# Mutating a minibinder against a PRC-barrel protein

The target was a PRC-barrel domain-containing protein from unclassified Candidatus Bathyarchaeota, possibly just one domain of it. The site lay mainly on strands, with neighboring loops and a little helix.

Target sequence: MVNVNTLLGKNVVGDDARLIGSVTGVEVELLPSWKITHLHVSLTEETTRELGYKKPFLGSVEVLIPISIVKAVGDLISLDKKTAELKDIVEPTKK

Starting 83-residue minibinder: SDEPLDKFFDVLEEQLKSIGIKFKKSKKNRKKAIKEAKKNPISPEAIVAQIKSSFAEHGFEADLDESFTEKLKKALEKVYASQ

In silico complex, binder last:
């Protein structure tokens, strides 16, 4: 079982073994379910470019990754999707 | 008025944010949460249990201690003070 505090900053890799980014948070539904719905992930510059996002002047692109595509949680978080498949699955957290 | 319940959910969200738990904020979601809280009394212990159970489904542990529960209870005193 992984503690939420140890989840922050953990690396996320696609099914193609490529580094997607790192966890910045866990999104949860408010009452009544309290279900985890998404991970907040700060993308690498390479993934940002591959997914077609514009690199911001400051900081990084942050996306929502559905919890349903997380394959495994350990030293890394493994997704069941390849990097290229994420374009139609993830959404930016902002505008 | 729903101001005390609104304040309670602000406290809850702030406490959870401090440990990396985020919420999709909207007026609609807050109104739904307040409506649900009027139907069923708020139990901080039940909230903690529900969060821990949801996280455990995905192999996660939520770091929620007694201090978290006590802060929620304190905020609830303001909700029920007028009853």
């Amino acid at each position: 079982m992984v503690n939420v505090n140890t989840l922050l900053g953990k690396n996320v890799v696609g099914d193609d073994a490529r580094l997607i980014g790192s966890v910045t948070g866990v999104e949860v539904e408010l009452l009544p379910s309290w279900k985890i719905t998404h991970l907040h992930v700060s993308l690498t510059e390479e993934t940002t470019r591959e997914l077609g996002y514009k690199k911001p002047f400051l900081g990084s692109v942050e996306v929502l990754i559905p919890i349903s595509i997380v394959k495994a949680v350990g030293d890394l978080i493994s997704l069941d999707k390849k990097t290229a498949e994420l374009k139609d699955i993830v959404e930016p957290t902002k505008k | 008025s729903d101001e005390p319940l609104d304040k309670f959910f602000d406290v809850l969200e702030e406490q959870l944010k401090s440990i990396g738990i985020k919420f999709k904020k909207s007026k609609k979601n807050r109104k739904k949460a307040i409506k649900e809280a009027k139907k069923n009394p708020i139990s901080p212990e039940a909230i903690v249990a529900q969060i821990k159970s949801s996280f455990a489904e995905h192999g996660f542990e939520a770091d929620l201690d007694e201090s978290f529960t006590e802060k929620l209870k304190k905020a609830l005193e303001k909700v029920y003070a007028s009853q």

All structures and binding outcomes here came from a prediction model, and none was measured. Each step mutated the working design, meaning the best binder up to that point.

## Step 1: K to F at position 22, N to L at 29, I to L at 51

On the binder's strand, K22 made backbone hydrogen bonds with target V26 and V28, touched H40 and formed a salt bridge with E62. Binder N29 grazed target L30, and I51 rested against target W34.

The mutations left a stronger predicted binder, which became the working design. F22 traded the salt bridge for contact with target G25, L51 added target V28, and L29 remained peripheral. Extra nonpolar packing probably helped, though no single mutation could be credited.

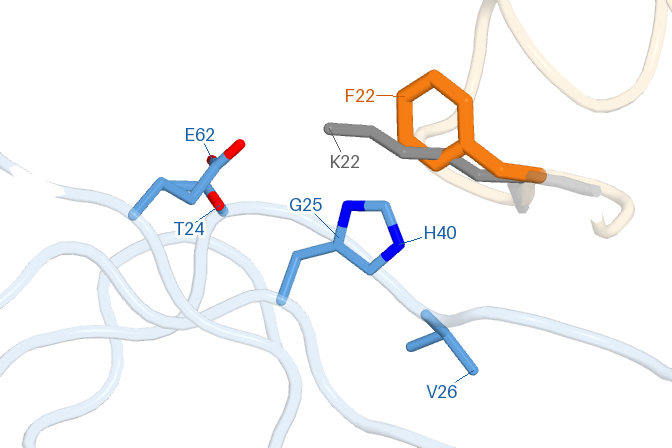
K to F at position 22 near target G25, H40 and E62, with the old side chain gray, the new orange and target residues blue. Here and below, any dashes link polar atoms that lie close in one sampled model; the text follows the consensus of the predictions, so the two can differ.

## Step 2: I to K at position 19, F to M at 22, R to P at 30

I19 brushed target V4, N5 and L8, F22 covered target G25 and H40, and R30 grazed target L30.

Predicted binding deteriorated. M22 kept only the backbone bond to target V26. Proline may have distorted the binder's second helix and shifted the nearby strand.

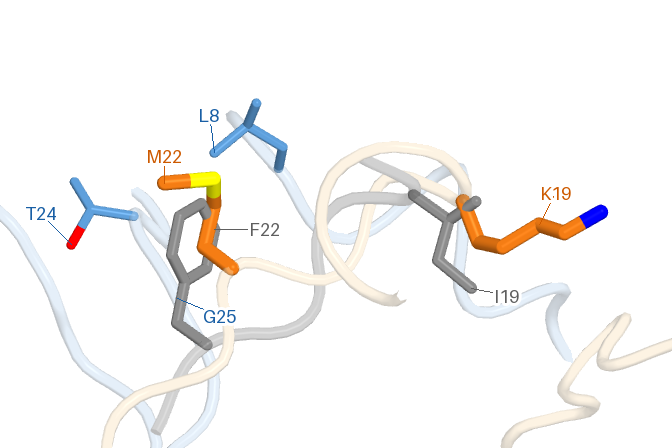
F to M at position 22 and I to K at 19 near target L8, T24 and G25, with the old binder overlaid on the new pose.

## Step 3: E to L at position 57, F to A at 60, D to L at 63

Binder loop residue F60 nestled among target L7, I36, L39, I67 and V73. E57 and D63 skimmed target K35 and N3, respectively.

The model suggested that these mutations hindered recognition. A60 retained only target L7, although L63 reached target L8. Vacating that hydrophobic pocket was the likely cost.

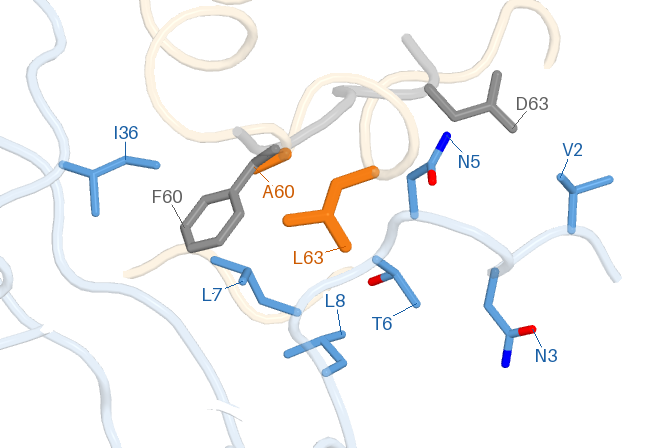
F to A at position 60 and D to L at 63 near target L7, L8 and I36.

## Step 4: E to S at position 13, I to R at 19, L to I at 51

E13 had no lasting contact, I19 lightly touched the target near V4, and L51 met target V28 and W34.

The substitutions were about neutral for predicted affinity. I51 lost target V28, suggesting that this contact was dispensable.

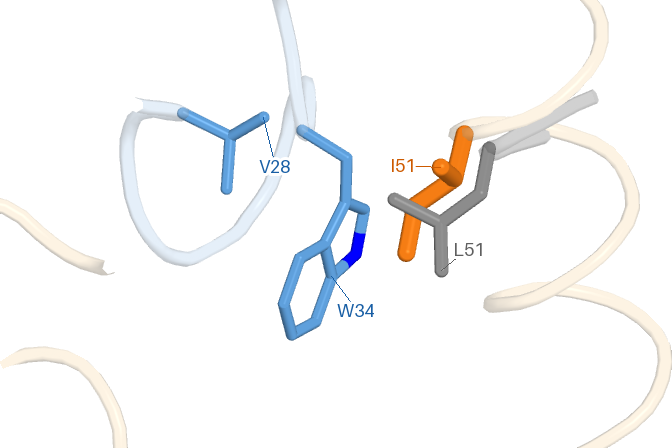
L to I at position 51 beside target V28 and W34.

## Step 5: F to V at position 23, K to M at 24, L to G at 51

F23 lay against target V28, L30 and W34, and K24 grazed target E27 and V28. L51 reached target V28 and W34 from the binder's third helix.

Modelled affinity fell. V23 kept only target L30, while M24 gained packing and a backbone bond to target V28. G51 scarcely reached target W34, and binder L12 lost it. Glycine plausibly removed support for that ring and loosened the helix.

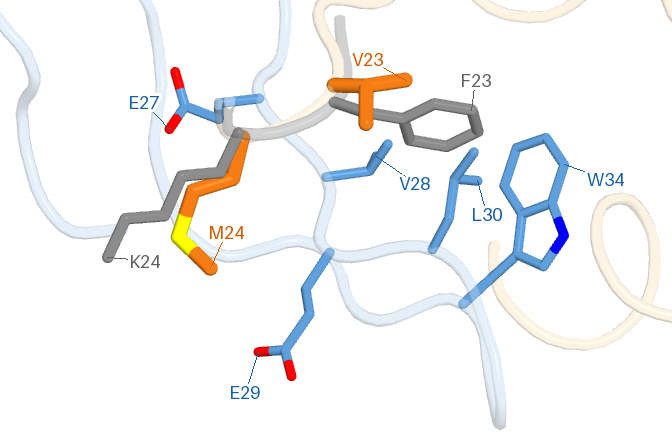
F to V at position 23 and K to M at 24 near target E27 through L30 and W34.

## Step 6: L to V at position 12, F to L at 22, L to G at 51

L12 and L51 both touched target W34, while F22 covered target G25 and H40.

The result was a much weaker predicted binder. L22 preserved the strand pairing, but V12 and binder F23 lost target W34, and G51 hardly reached it. Shrinking two of the tryptophan's neighbors probably left it poorly enclosed.

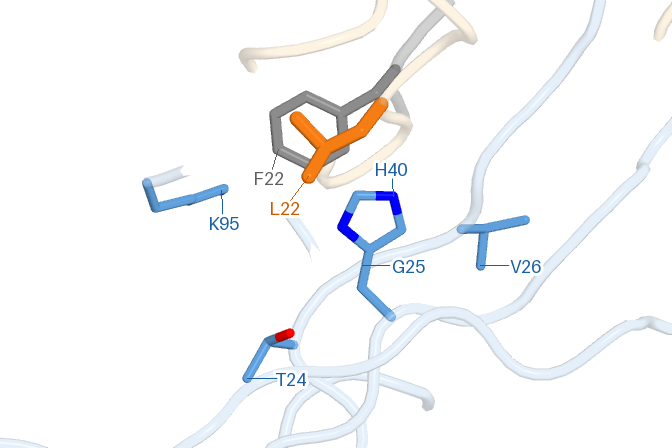
F to L at position 22 near target G25, V26 and H40.

## Step 7: L to W at position 12, F to L at 23, Q to L at 50

All three original residues contacted target W34, with Q50 also hydrogen bonding to it.

Computed binding worsened. The replacements still touched W34, but that hydrogen bond disappeared and L23 lacked phenylalanine's contacts with target V28 and L30. Crowding by W12 was possible, but the cause was not isolated.

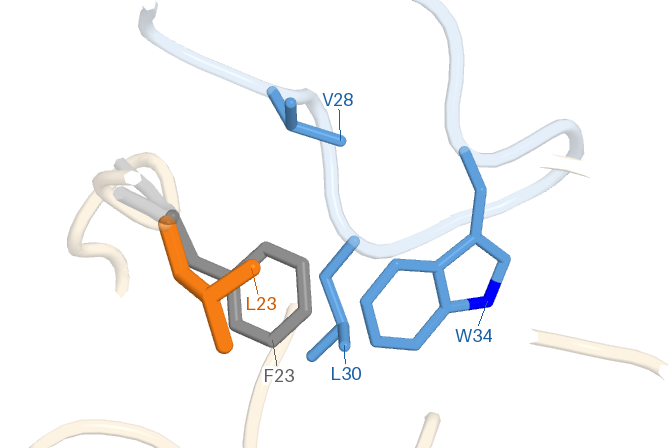
F to L at position 23 beside target V28, L30 and W34.

## Step 8: Q to M at position 50

Q50 offered target W34 both packing and a hydrogen bond.

The model indicated essentially unaffected recognition. M50 kept just the packing, so the hydrogen bond apparently mattered little. Like the other ties, this mutation was not carried forward.

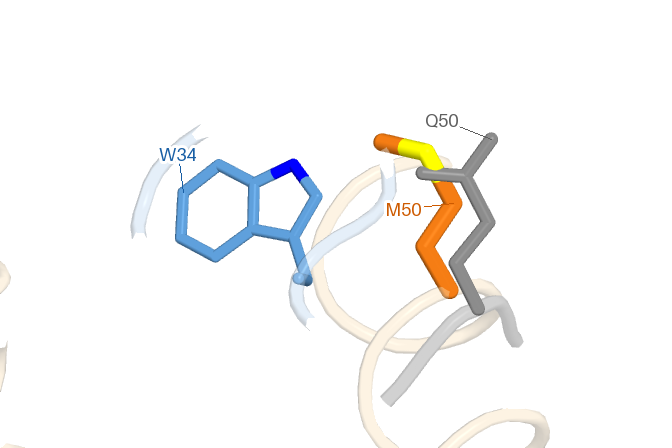
Q to M at position 50 beside target W34.

## Step 9: G to N at position 59

G59, in a binder loop, hydrogen bonded to the backbone of target V2.

The substitution was roughly neutral for expected affinity. N59 made the same bond, presumably because it required only main-chain atoms.

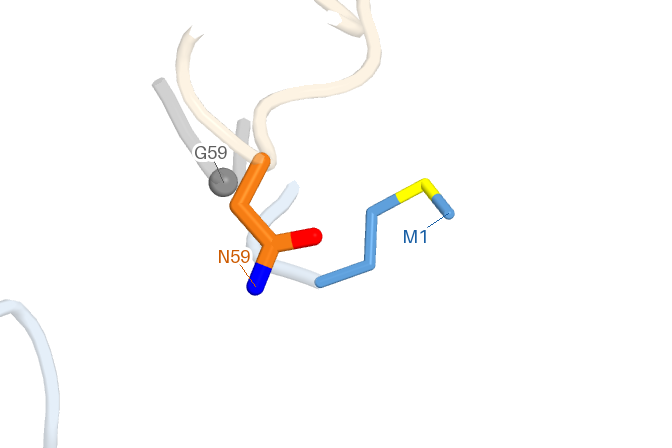
G to N at position 59 near target M1.

## Step 10: F to W at position 55

F55, on the binder's third helix, sat against target V4, V28 and I36.

With this mutation alone, predicted affinity dropped. W55 kept target V4 and I36 but lost V28, suggesting that the larger ring fitted this aliphatic patch less well.

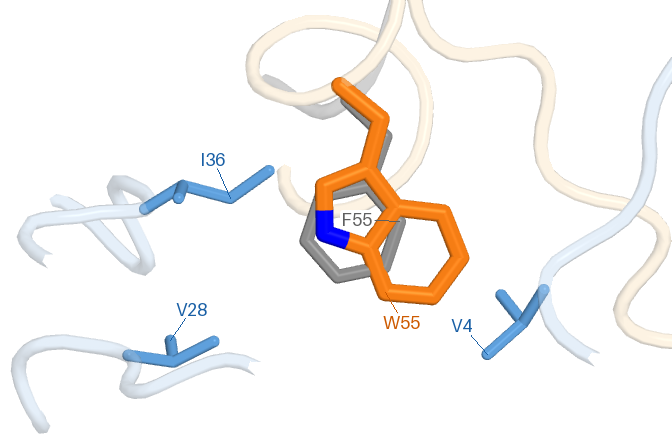
F to W at position 55 among target V4, V28 and I36.

## Step 11: R to F at position 30, F to H at 55, E to A at 61

R30 grazed target L30, and F55 occupied the aliphatic patch. E61 touched target M1 and made backbone bonds with V2 and V4.

These mutations left a far weaker predicted binder. The model could not place it reliably, so contacts offered no explanation. A polar histidine facing hydrophobic residues was one possible cause.

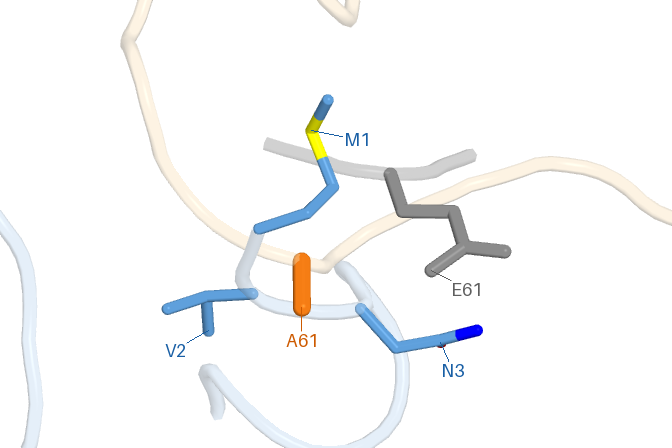
E to A at position 61 near target M1, V2 and N3, with the variant overlaid on the earlier pose.

## Step 12: F to Y at position 22

F22 lay over target G25 and H40.

Predicted binding stayed about level. Y22 preserved those contacts and both backbone bonds, so there seemed to be room for a hydroxyl.

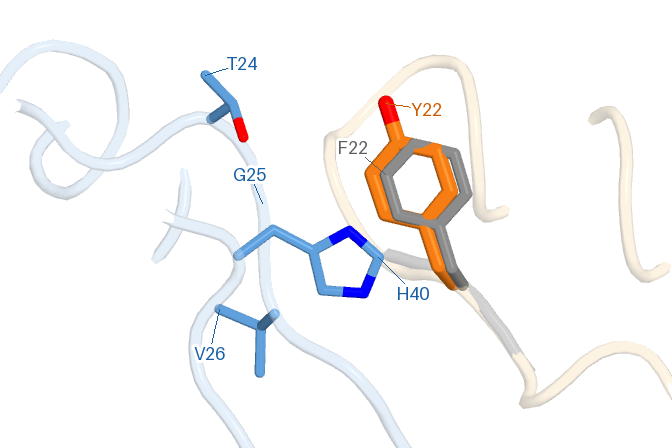
F to Y at position 22 near target G25, V26 and H40.

## Step 13: F to M at position 22, K to A at 32, A to F at 62

F22 covered target G25 and H40, while K32 and A62 just reached target L31 and V4, respectively.

The model suggested little effect on recognition. M22 retained the packing and strand pairing, and F62 settled against target V4. Methionine alone therefore seemed an unlikely explanation for step 2.

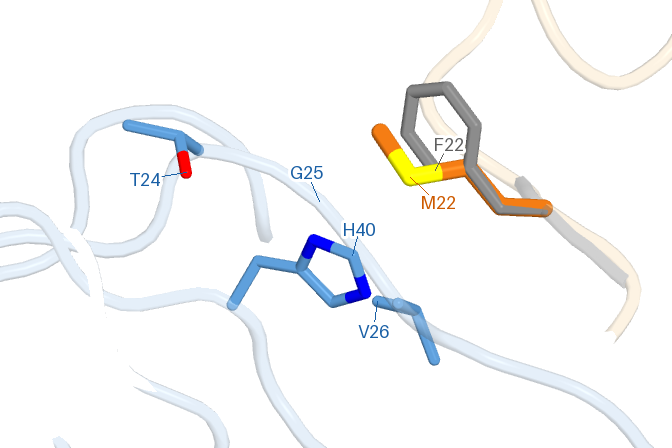
F to M at position 22 near target G25, V26 and H40.

## Step 14: Q to R at position 50, S to F at 54, D to T at 63

Q50 and S54 both hydrogen bonded to target W34, the serine to its backbone. D63 skimmed target N3.

The substitutions sharply reduced predicted affinity. Both bonds vanished, although R50 still touched target W34 and F54 pressed against W34, K35 and I36. The bulky ring may have obstructed the close approach that serine allowed.

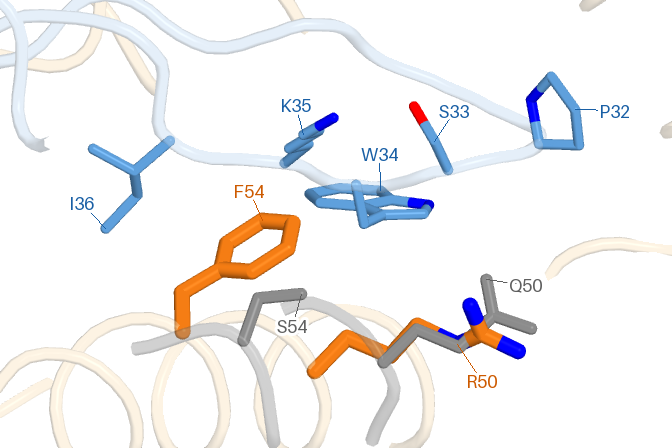
S to F at position 54 and Q to R at 50 beside target P32 through I36.

## Step 15: I to Y at position 19, L to F at 29, R to W at 30

I19 made glancing contact around target V4, as L29 and R30 did with target L30.

Modelled affinity held about steady. Y19 settled against target V4 and F29 against target L30, while W30 found no stable partner. Contacts lost elsewhere with target L30 and W34 may have offset the gains.

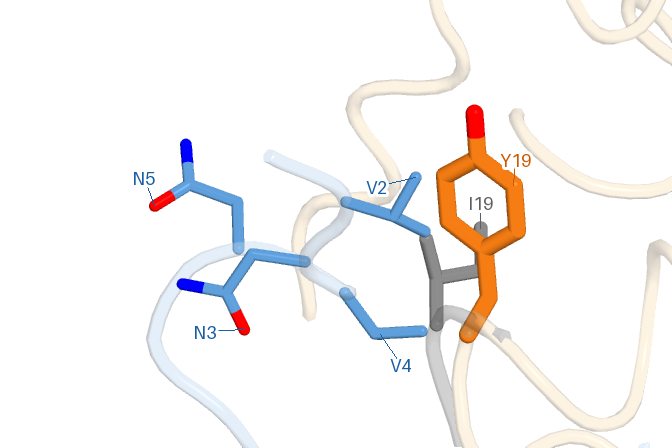
I to Y at position 19 near target V2 through N5.

## Step 16: D to N at position 63

D63 only brushed target N3.

The mutation left a comparable predicted binder. N63 lightly touched target N3 and N5, suggesting that charge mattered little at this edge.

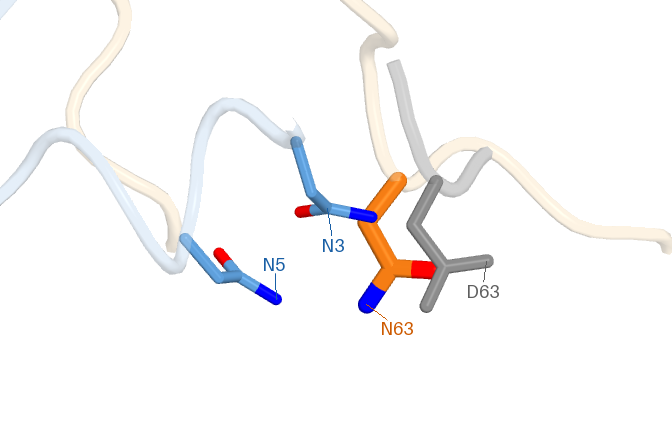
D to N at position 63 near target N3 and N5.

## Step 17: F to V at position 23

F23 contacted target V28, L30 and W34 from the binder's strand.

Predicted binding improved greatly, and the mutation was kept. V23 retained target L30 and W34, binder L16 reached W34, and binder K24 gained contact with target E27 and a backbone bond to V28.

Small, strand-favoring valine may have let the chains settle together. The extra bond also appeared in poorer variants, so it was not sufficient. In step 5, the accompanying mutations, probably G51 above all, appeared to have masked valine's benefit.

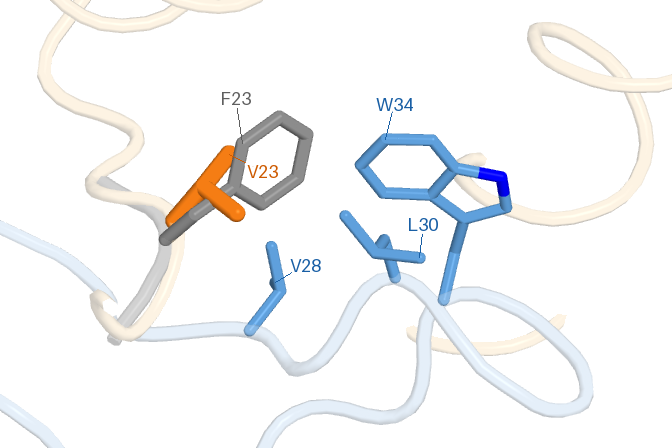
F to V at position 23 beside target V28, L30 and W34.

## What this target wants from a binder

The best design combined the mutations from steps 1 and 17 and was predicted to bind far better than the start.

Final sequence: SDEPLDKFFDVLEEQLKSIGIFVKKSKKLRKKAIKEAKKNPISPEAIVAQLKSSFAEHGFEADLDESFTEKLKKALEKVYASQ

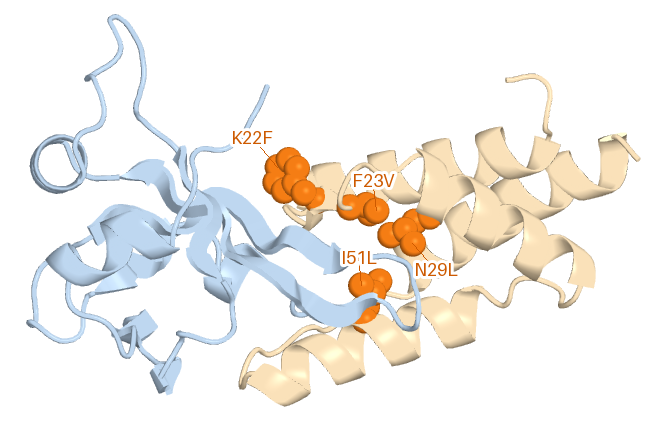
The final complex, with the target pale blue, the binder pale orange and mutated side chains as orange spheres.

The predictions favored a binder strand paired with target V26 and V28, carrying F, Y or M at position 22 and valine at 23. They also favored enclosing target W34 with binder L12, L16, I47 and L or I at 51, alongside Q or M at 50 and a small, hydrogen-bonding serine at 54. Phenylalanines at binder positions 55 and 60 suited the hydrophobic surface around target I36.

Tryptophan at binder position 55 was disfavored on its own. P30, G51, F54, H55, A60 and replacements of L12 also looked worth avoiding, though they were tried only in combinations. Peripheral positions 59 and 63 accepted asparagine without predicted gain.